The starting design is an antibody Fv that sits against loops and adjoining strands of the PLAT domain of human pancreatic lipase-related protein 2.

Target: WRYKISVTLSGKEKVNGYIRIALYGSNENSKQYEIFKGSLKPDASHTCAIDVDFNVGKIQKVKFLWNKRGINLSEPKLGASQITVQSGEDGTEYNFCSSDTVEENVLQSLYPC

Starting design: VH: QVQLQESGPGLVKPSETLSLTCTVSGFTISDDYWHWVRQAPGKGLEWLGVIDYRGSALYNTPFTSRLTISVDTSKNQFSLKLSSVTAADTAVYYCAREYDGPFAHWGQGTLVTVSS VL: EIVLTQSPDFQSVTPKEKVTITCRASQSVGDDVHWYQQKPDQSPKLLIKHADKLHSGIPSRFSGSGSGTDFTLTINSLEAEDAATYYCQQIENNRATFGQGTKLEIK

Backbone model:
């Protein structure tokens, strides 16, 4: 089951690292999927398609995770301000929002907006 | 087009301080990381350290007592000073720009010879 | 400290042959290995980033693979201009390390 995910980042500074998303659905929750690895800039958007082995159902929330990679000369906080998910099965588009930023390796929950 | 150019004295006496400047053109020193790398004649590449636009720097362990990297954003330059040099510090010195891990842009290098 | 060990140190090769160079990390570095080509009296040139991504403008005869501790640079159908020294690099935990280099010469 294919889902197209777009993540819009928030924070105060660039981070070298990667971001992961898990889908939380009415049927079942997905594992974490890597969406982007590289330069994580505030206000940048990253789009990725993922293939989940099952239909998650109606998507009720998403969880965002990021980790540092390579060289980072500061201890930044990063977040996702918006995540959109489009189901490849029926084209349904979901929007999730948050105003939070989190430290590396701290799960951020985003809810429907 | 990003360009980096090393400049400084090509000959330094033992026990003195080696001083080099990297001038960046076609890009402003900002979000990226700025590195110094050297290569002794006939030898491999050796990473020296890194700096960002705020002046935050990290040095490779063997150089922590002798190496200083600095940045001058108003001149779009970053610099290297290596104190108490010996013949072992004779090398080609490169500056490099890092974006997202790899060093995609390098200066052409400058040979510094340490000789009495 | 992470040590990168390349193999071989030196290889003499015939044009159009397939060449494989290995890089072994002393501990896992994920896919954060990059490959550079350096010709005599020139600056290093980025070939492969993040283990297997071809850098812009690099010929498709170059490829990379690996993750964790074992990485490979492959040159399919070697050309005479590929005579150079090749370096792997890792960047992890706020440190950069280069392998010792692999010199390729043309027979």
């Amino acid at each position: 089951w294919r889902y197209k995910i777009s993540v819009t980042l928030s924070g105060k500074e660039k981070v070298n690292g990667y971001i992961r998303i898990a889908l939380y659905g009415s049927n079942e929750n997905s594992k974490q999927y890597e969406i982007f690895k590289g330069s994580l800039k505030p206000d940048a958007s990253h789009t990725c398609a993922i293939d989940v082995d099952f239909n998650v159902g109606k998507i009720q929330k998403v969880k965002f995770l990021w980790n540092k990679r390579g060289i980072n000369l500061s201890e930044p906080k990063l977040g996702a301000s918006q995540i959109t998910v489009q189901s490849g099965e029926d084209g349904t588009e979901y929007n999730f929002c948050s105003s939070d930023t989190v430290e590396e390796n701290v799960l951020q929950s985003l809810y429907p907006c | 087009q990003v360009q980096l150019q090393e400049s400084g004295p090509g000959l330094v006496k033992p026990s003195e301080t080696l001083s080099l400047t990297c001038t960046v053109s076609g890009f402003t020193i900002s979000d990226d990381y700025w590195h110094w790398v050297r290569q002794a004649p006939g030898k491999g590449l050796e990473w020296l350290g890194v700096i960002d636009y705020r002046g935050s720097a990290l040095y490779n362990t063997p150089f922590t007592s002798r190496l200083t990297i600095s940045v001058d954003t108003s001149k779009n330059q970053f610099s290297l000073k290596l104190s108490s040099v010996t013949a072992a510090d004779t090398a080609v010195y490169y500056c490099a720009r890092e974006y997202d891990g790899p060093f995609a842009h390098w200066g052409q290098g400058t040979l510094v010879t340490v000789s009495s | 400290e992470i040590v990168l060990t390349q193999s071989p140190d030196f290889q003499s090769v015939t044009p159009k042959e397939k060449v494989t160079i290995t890089c072994r990390a002393s501990q896992s570095v994920g896919d954060d290995v990059h490959w550079y080509q350096q010709k005599p009296d020139q600056s290093p040139k980025l070939l492969i980033k993040h283990a297997d991504k071809l850098h812009s403008g690099i010929p498709s005869r170059f490829s990379g693979s690996g993750s964790g501790t074992d990485f490979t640079l492959t040159i399919n159908s070697l050309e005479a201009e590929d005579a150079a020294t090749y370096y792997c690099q890792q960047i992890e935990n706020n440190r950069a390390t280069f392998g010792q280099g692999t010199k390729l010469e043309i027979k």

All structures and binding effects described here are inferred by computation, not observed. Numbering is sequential along each chain; H: and L: mark the heavy and light chains, and target residues carry no prefix. H:D31, H:D32, L:D31 and L:D32 form salt bridges with K41, K14, K37 and R69, respectively, while H:R54 pairs with E13. Both chains grip the loop from G70 to L73.

The L:D31->E mutant, set against the starting design, is predicted to be an equivalent binder. The longer CDR-L1 acid keeps the salt bridge to K37 but lies near the like-charged E34. The starting design remains the incumbent, the best design so far and the parent of the next mutant.

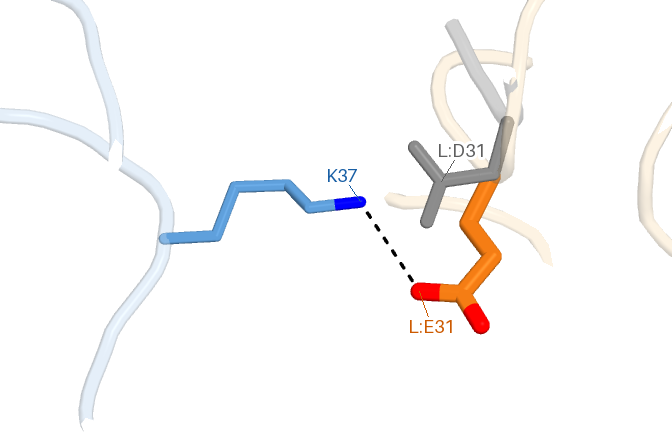
L:D31->E beside K37, with the old side chain gray, the new one orange and target residues blue. These views use one predicted model apiece and draw its polar contacts as dashes; a bond that most other predictions lack is treated as absent in the text.

What H:G101->M does is strengthen predicted binding, and it is carried forward. Glycine at this CDR-H3 position makes no stable contact, whereas methionine lies against N16, G38 and R69. Its flexible, nonpolar side chain probably fills space that glycine leaves empty.

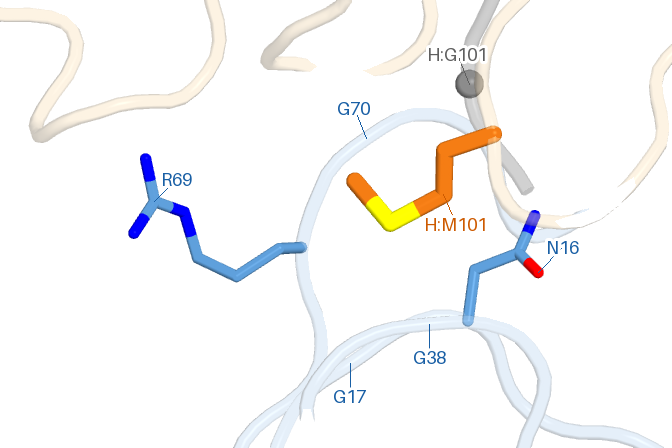
H:G101->M with N16, G17, G38, R69 and G70.

On evaluation, L:E92->Y is predicted to bind about as strongly as the incumbent, and is set aside. The CDR-L3 glutamate pairs with R69 and hydrogen-bonds to the G70 backbone, while tyrosine only grazes both. These losses do not explain the unchanged outcome.

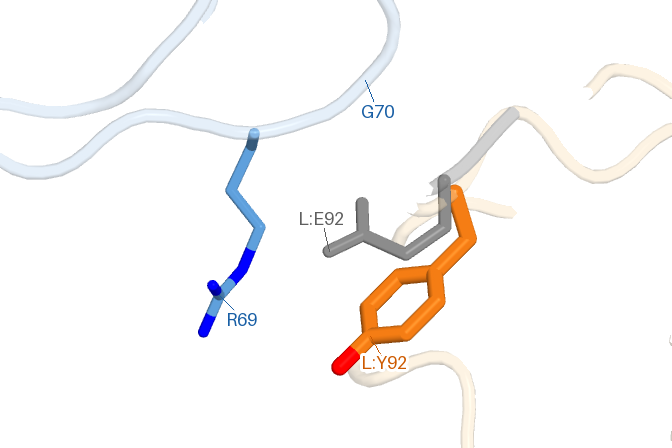
L:E92->Y with R69 and G70.

As for H:D32->Y, the mutant is expected to bind more loosely and is dropped. In the incumbent, this CDR-H1 aspartate forms a salt bridge with K41. Tyrosine touches and hydrogen-bonds to that lysine but carries no charge, and H:D31 loses its own bridge to K41, suggesting that charge pairing matters here.

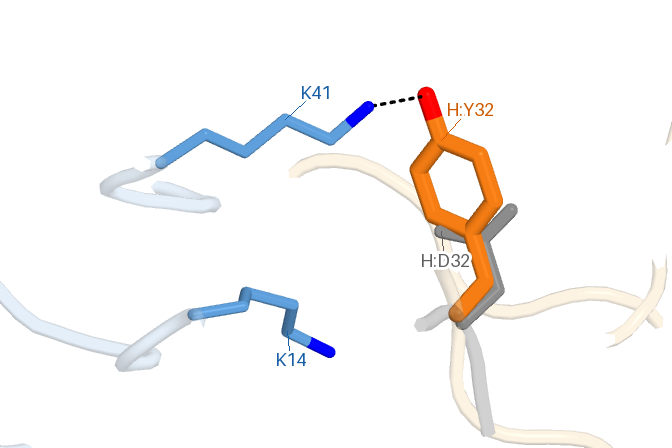
H:D32->Y with K14 and K41.

In terms of predicted binding, H:D31->W/H:D100->H/H:M101->Y is a large step backward and is discarded. The original residues supply a salt bridge to K41, a hydrogen bond to the S39 backbone and the methionine packing. The mutant cannot be placed reliably on the target. Its aromatic rings may crowd the interface, but no single substitution can be blamed.

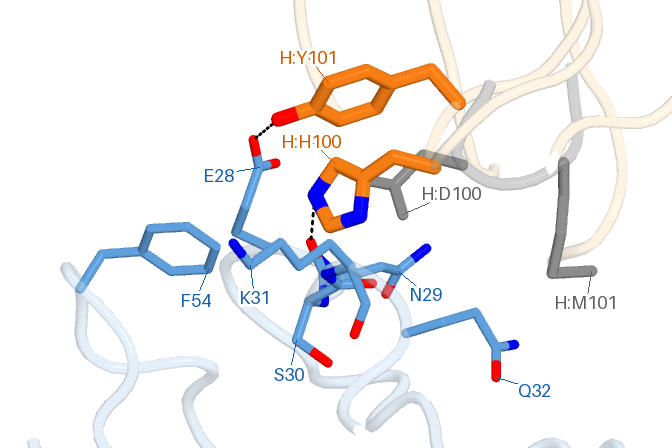
H:D100->H/H:M101->Y, with the old binder overlaid on the new pose, near E28 to Q32 and F54.

Taken together, H:Y99->Q/H:D100->L/L:I91->Q is computed to be a neutral change, so the incumbent stands. In CDR-H3, H:Q99 gives up a marginal contact with K41, and H:L100 lacks the aspartate's hydrogen bond to S39. In CDR-L3, L:Q91 retains I71 but releases G70. New contacts elsewhere with L73 and R69 may offset lost salt bridges to K41.

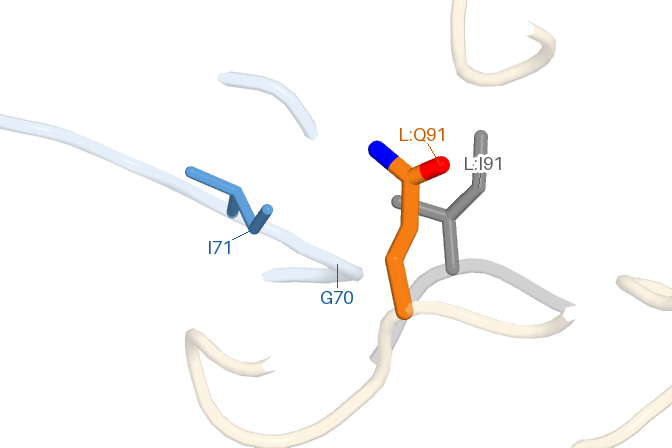
L:I91->Q with G70 and I71.

The H:V50->I mutant, compared with the incumbent, is modelled as an equivalent binder and is not retained. The larger CDR-H2 side chain reaches L73 as well as I71. However, H:Y33 loses I71 and H:M101 loses G38, so packing appears redistributed rather than improved.

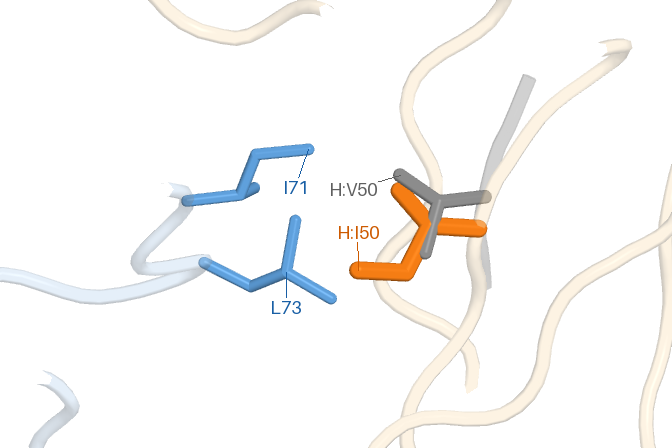
H:V50->I with I71 and L73.

The effect of H:E98->M is to reduce predicted binding, so glutamate stays. This CDR-H3 residue exchanges a hydrogen bond with N16 for nonpolar contact with I71, while H:D32 shifts from K41 to K14. The polar interaction seems to be worth more than the added hydrophobic surface.

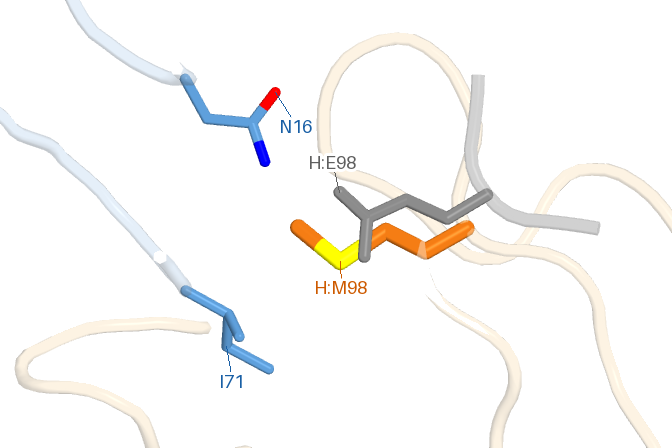
H:E98->M with N16 and I71.

When evaluated, L:G30->D/L:I91->Q/L:N93->D is predicted to bind more strongly and becomes the incumbent. Where glycine only brushes R69, L:D30 in CDR-L1 rests against it and forms a salt bridge. L:Q91 preserves the contacts with G70 and I71, and L:D93 loses a faint one with G70. The new charge pair is a plausible cause, although no mutant isolates it.

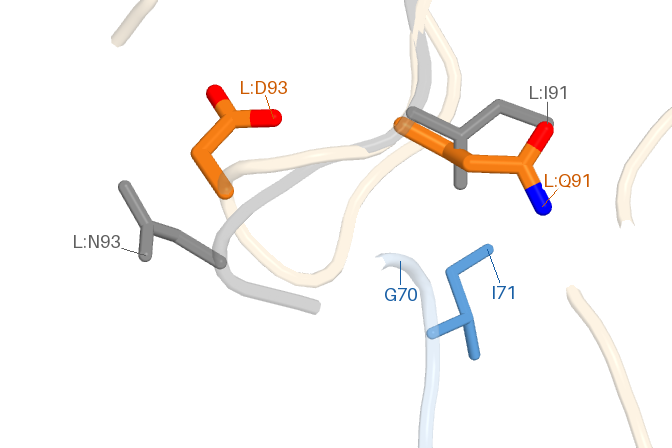
L:I91->Q/L:N93->D with G70 and I71.

With H:S56->R, the design is expected to bind more tightly, and the substitution is adopted. The CDR-H2 serine scarcely reaches L73. Arginine lies along that leucine and forms a salt bridge with E13, so its long aliphatic stem and charged tip both appear suited to this patch.

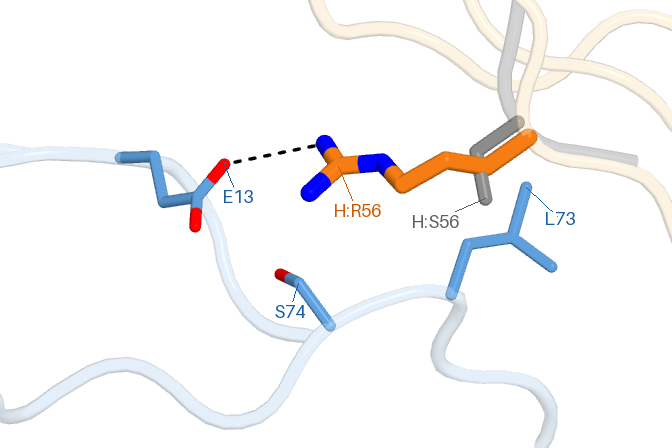
H:S56->R with E13, L73 and S74.

In computed binding, H:Y33->D/H:R56->I is a step back from the incumbent and is rejected. The CDR-H1 tyrosine contacts K14, I71, N72 and L73 and hydrogen-bonds to the L73 backbone; aspartate offers only a salt bridge to K14. Isoleucine forfeits the E13 pairing and hardly meets L73. Either loss, or both, could be responsible.

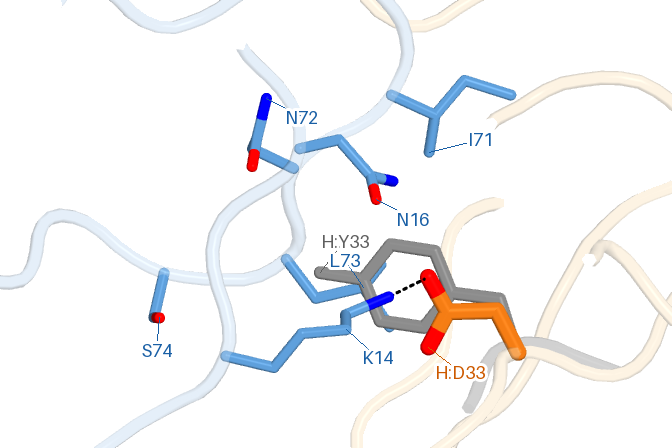
H:Y33->D with K14, N16 and I71 to S74.

On balance, L:D31->T is a neutral change in predicted binding and is not kept. Threonine replaces the salt bridge to K37 with a hydrogen bond and removes a negative charge near E34, effects that may cancel. Meanwhile, L:D30 turns from R69 to K37.

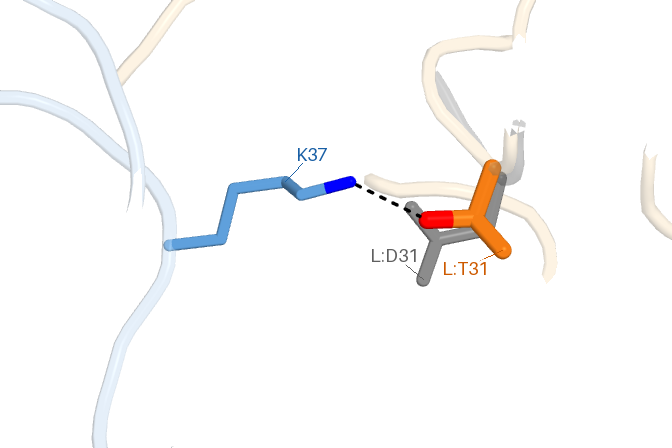
L:D31->T with K37.

The H:D100->H/L:V29->E mutant is predicted to be equivalent to the incumbent, which stays. Histidine keeps the G38 contact and the bond to the S39 backbone, and adds packing against F36 and S39. In CDR-L1, glutamate loses the valine's slight contact with R69. This tolerance suggests that histidine alone does not account for the earlier large setback.

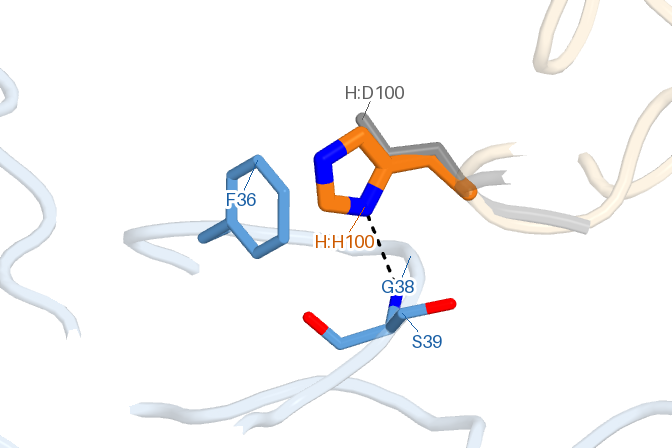
H:D100->H with F36, G38 and S39.

What H:Y33->W/H:Y99->Q does is improve predicted binding, and both substitutions are carried forward. Tryptophan still covers K14, N72 and L73 but gives up the backbone hydrogen bond and I71, which framework residue H:W47 now contacts. H:D32 gains a salt bridge to K14, while H:D31 trades its bridge to K41 for a backbone hydrogen bond. Neither H:Y99 nor H:Q99 steadily engages the target here. The broader ring may be responsible, but the substitutions are not separated in this background.

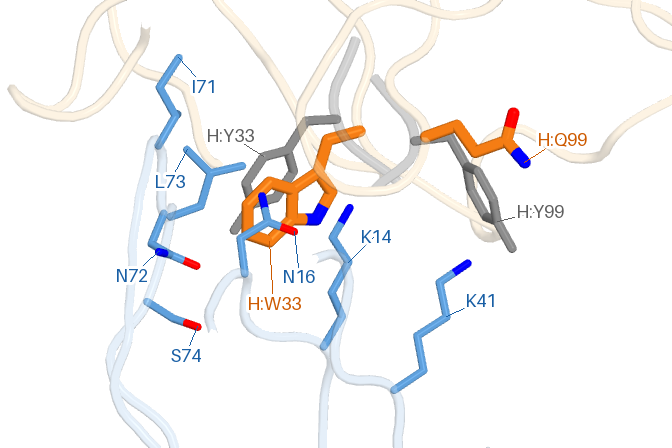
H:Y33->W/H:Y99->Q with K14, N16, K41 and I71 to S74.

This mutant is the best design overall, and is predicted to bind far better than the start. It carries H:Y33->W/H:S56->R/H:Y99->Q/H:G101->M and L:G30->D/L:I91->Q/L:N93->D.

Final design: VH: QVQLQESGPGLVKPSETLSLTCTVSGFTISDDWWHWVRQAPGKGLEWLGVIDYRGRALYNTPFTSRLTISVDTSKNQFSLKLSSVTAADTAVYYCAREQDMPFAHWGQGTLVTVSS VL: EIVLTQSPDFQSVTPKEKVTITCRASQSVDDDVHWYQQKPDQSPKLLIKHADKLHSGIPSRFSGSGSGTDFTLTINSLEAEDAATYYCQQQEDNRATFGQGTKLEIK

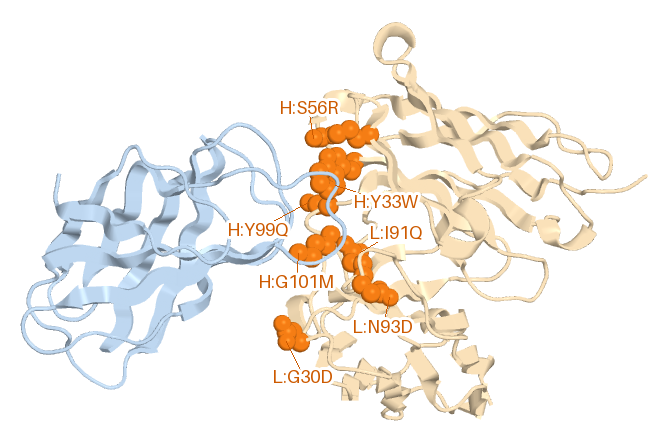
The final complex, with the target pale blue, the binder pale orange and side chains that differ from the start as orange spheres.

The predictions favor a binder that meets this largely basic surface with acids: H:D32 toward K14 and K41, H:E98 toward K14 and N16, and L:D30 and L:D32 around R69 and K37. The acidic E13 instead suits arginine, supplied by H:R54 and H:R56. They also favor a flexible nonpolar side chain at H:101, against N16, G38 and R69, and a large aromatic at H:33, beside K14 and L73. Among the gains, only H:M101 and H:R56 are supported by single substitutions.

The predictions argue against replacing H:D32 with tyrosine or H:E98 with methionine, removing the H:33 ring together with H:R56, and introducing aromatics at H:31, H:100 and H:101 at once. L:31, L:92, H:50 and H:100 tolerate some change without benefit, so an additional contact does not by itself imply stronger predicted binding.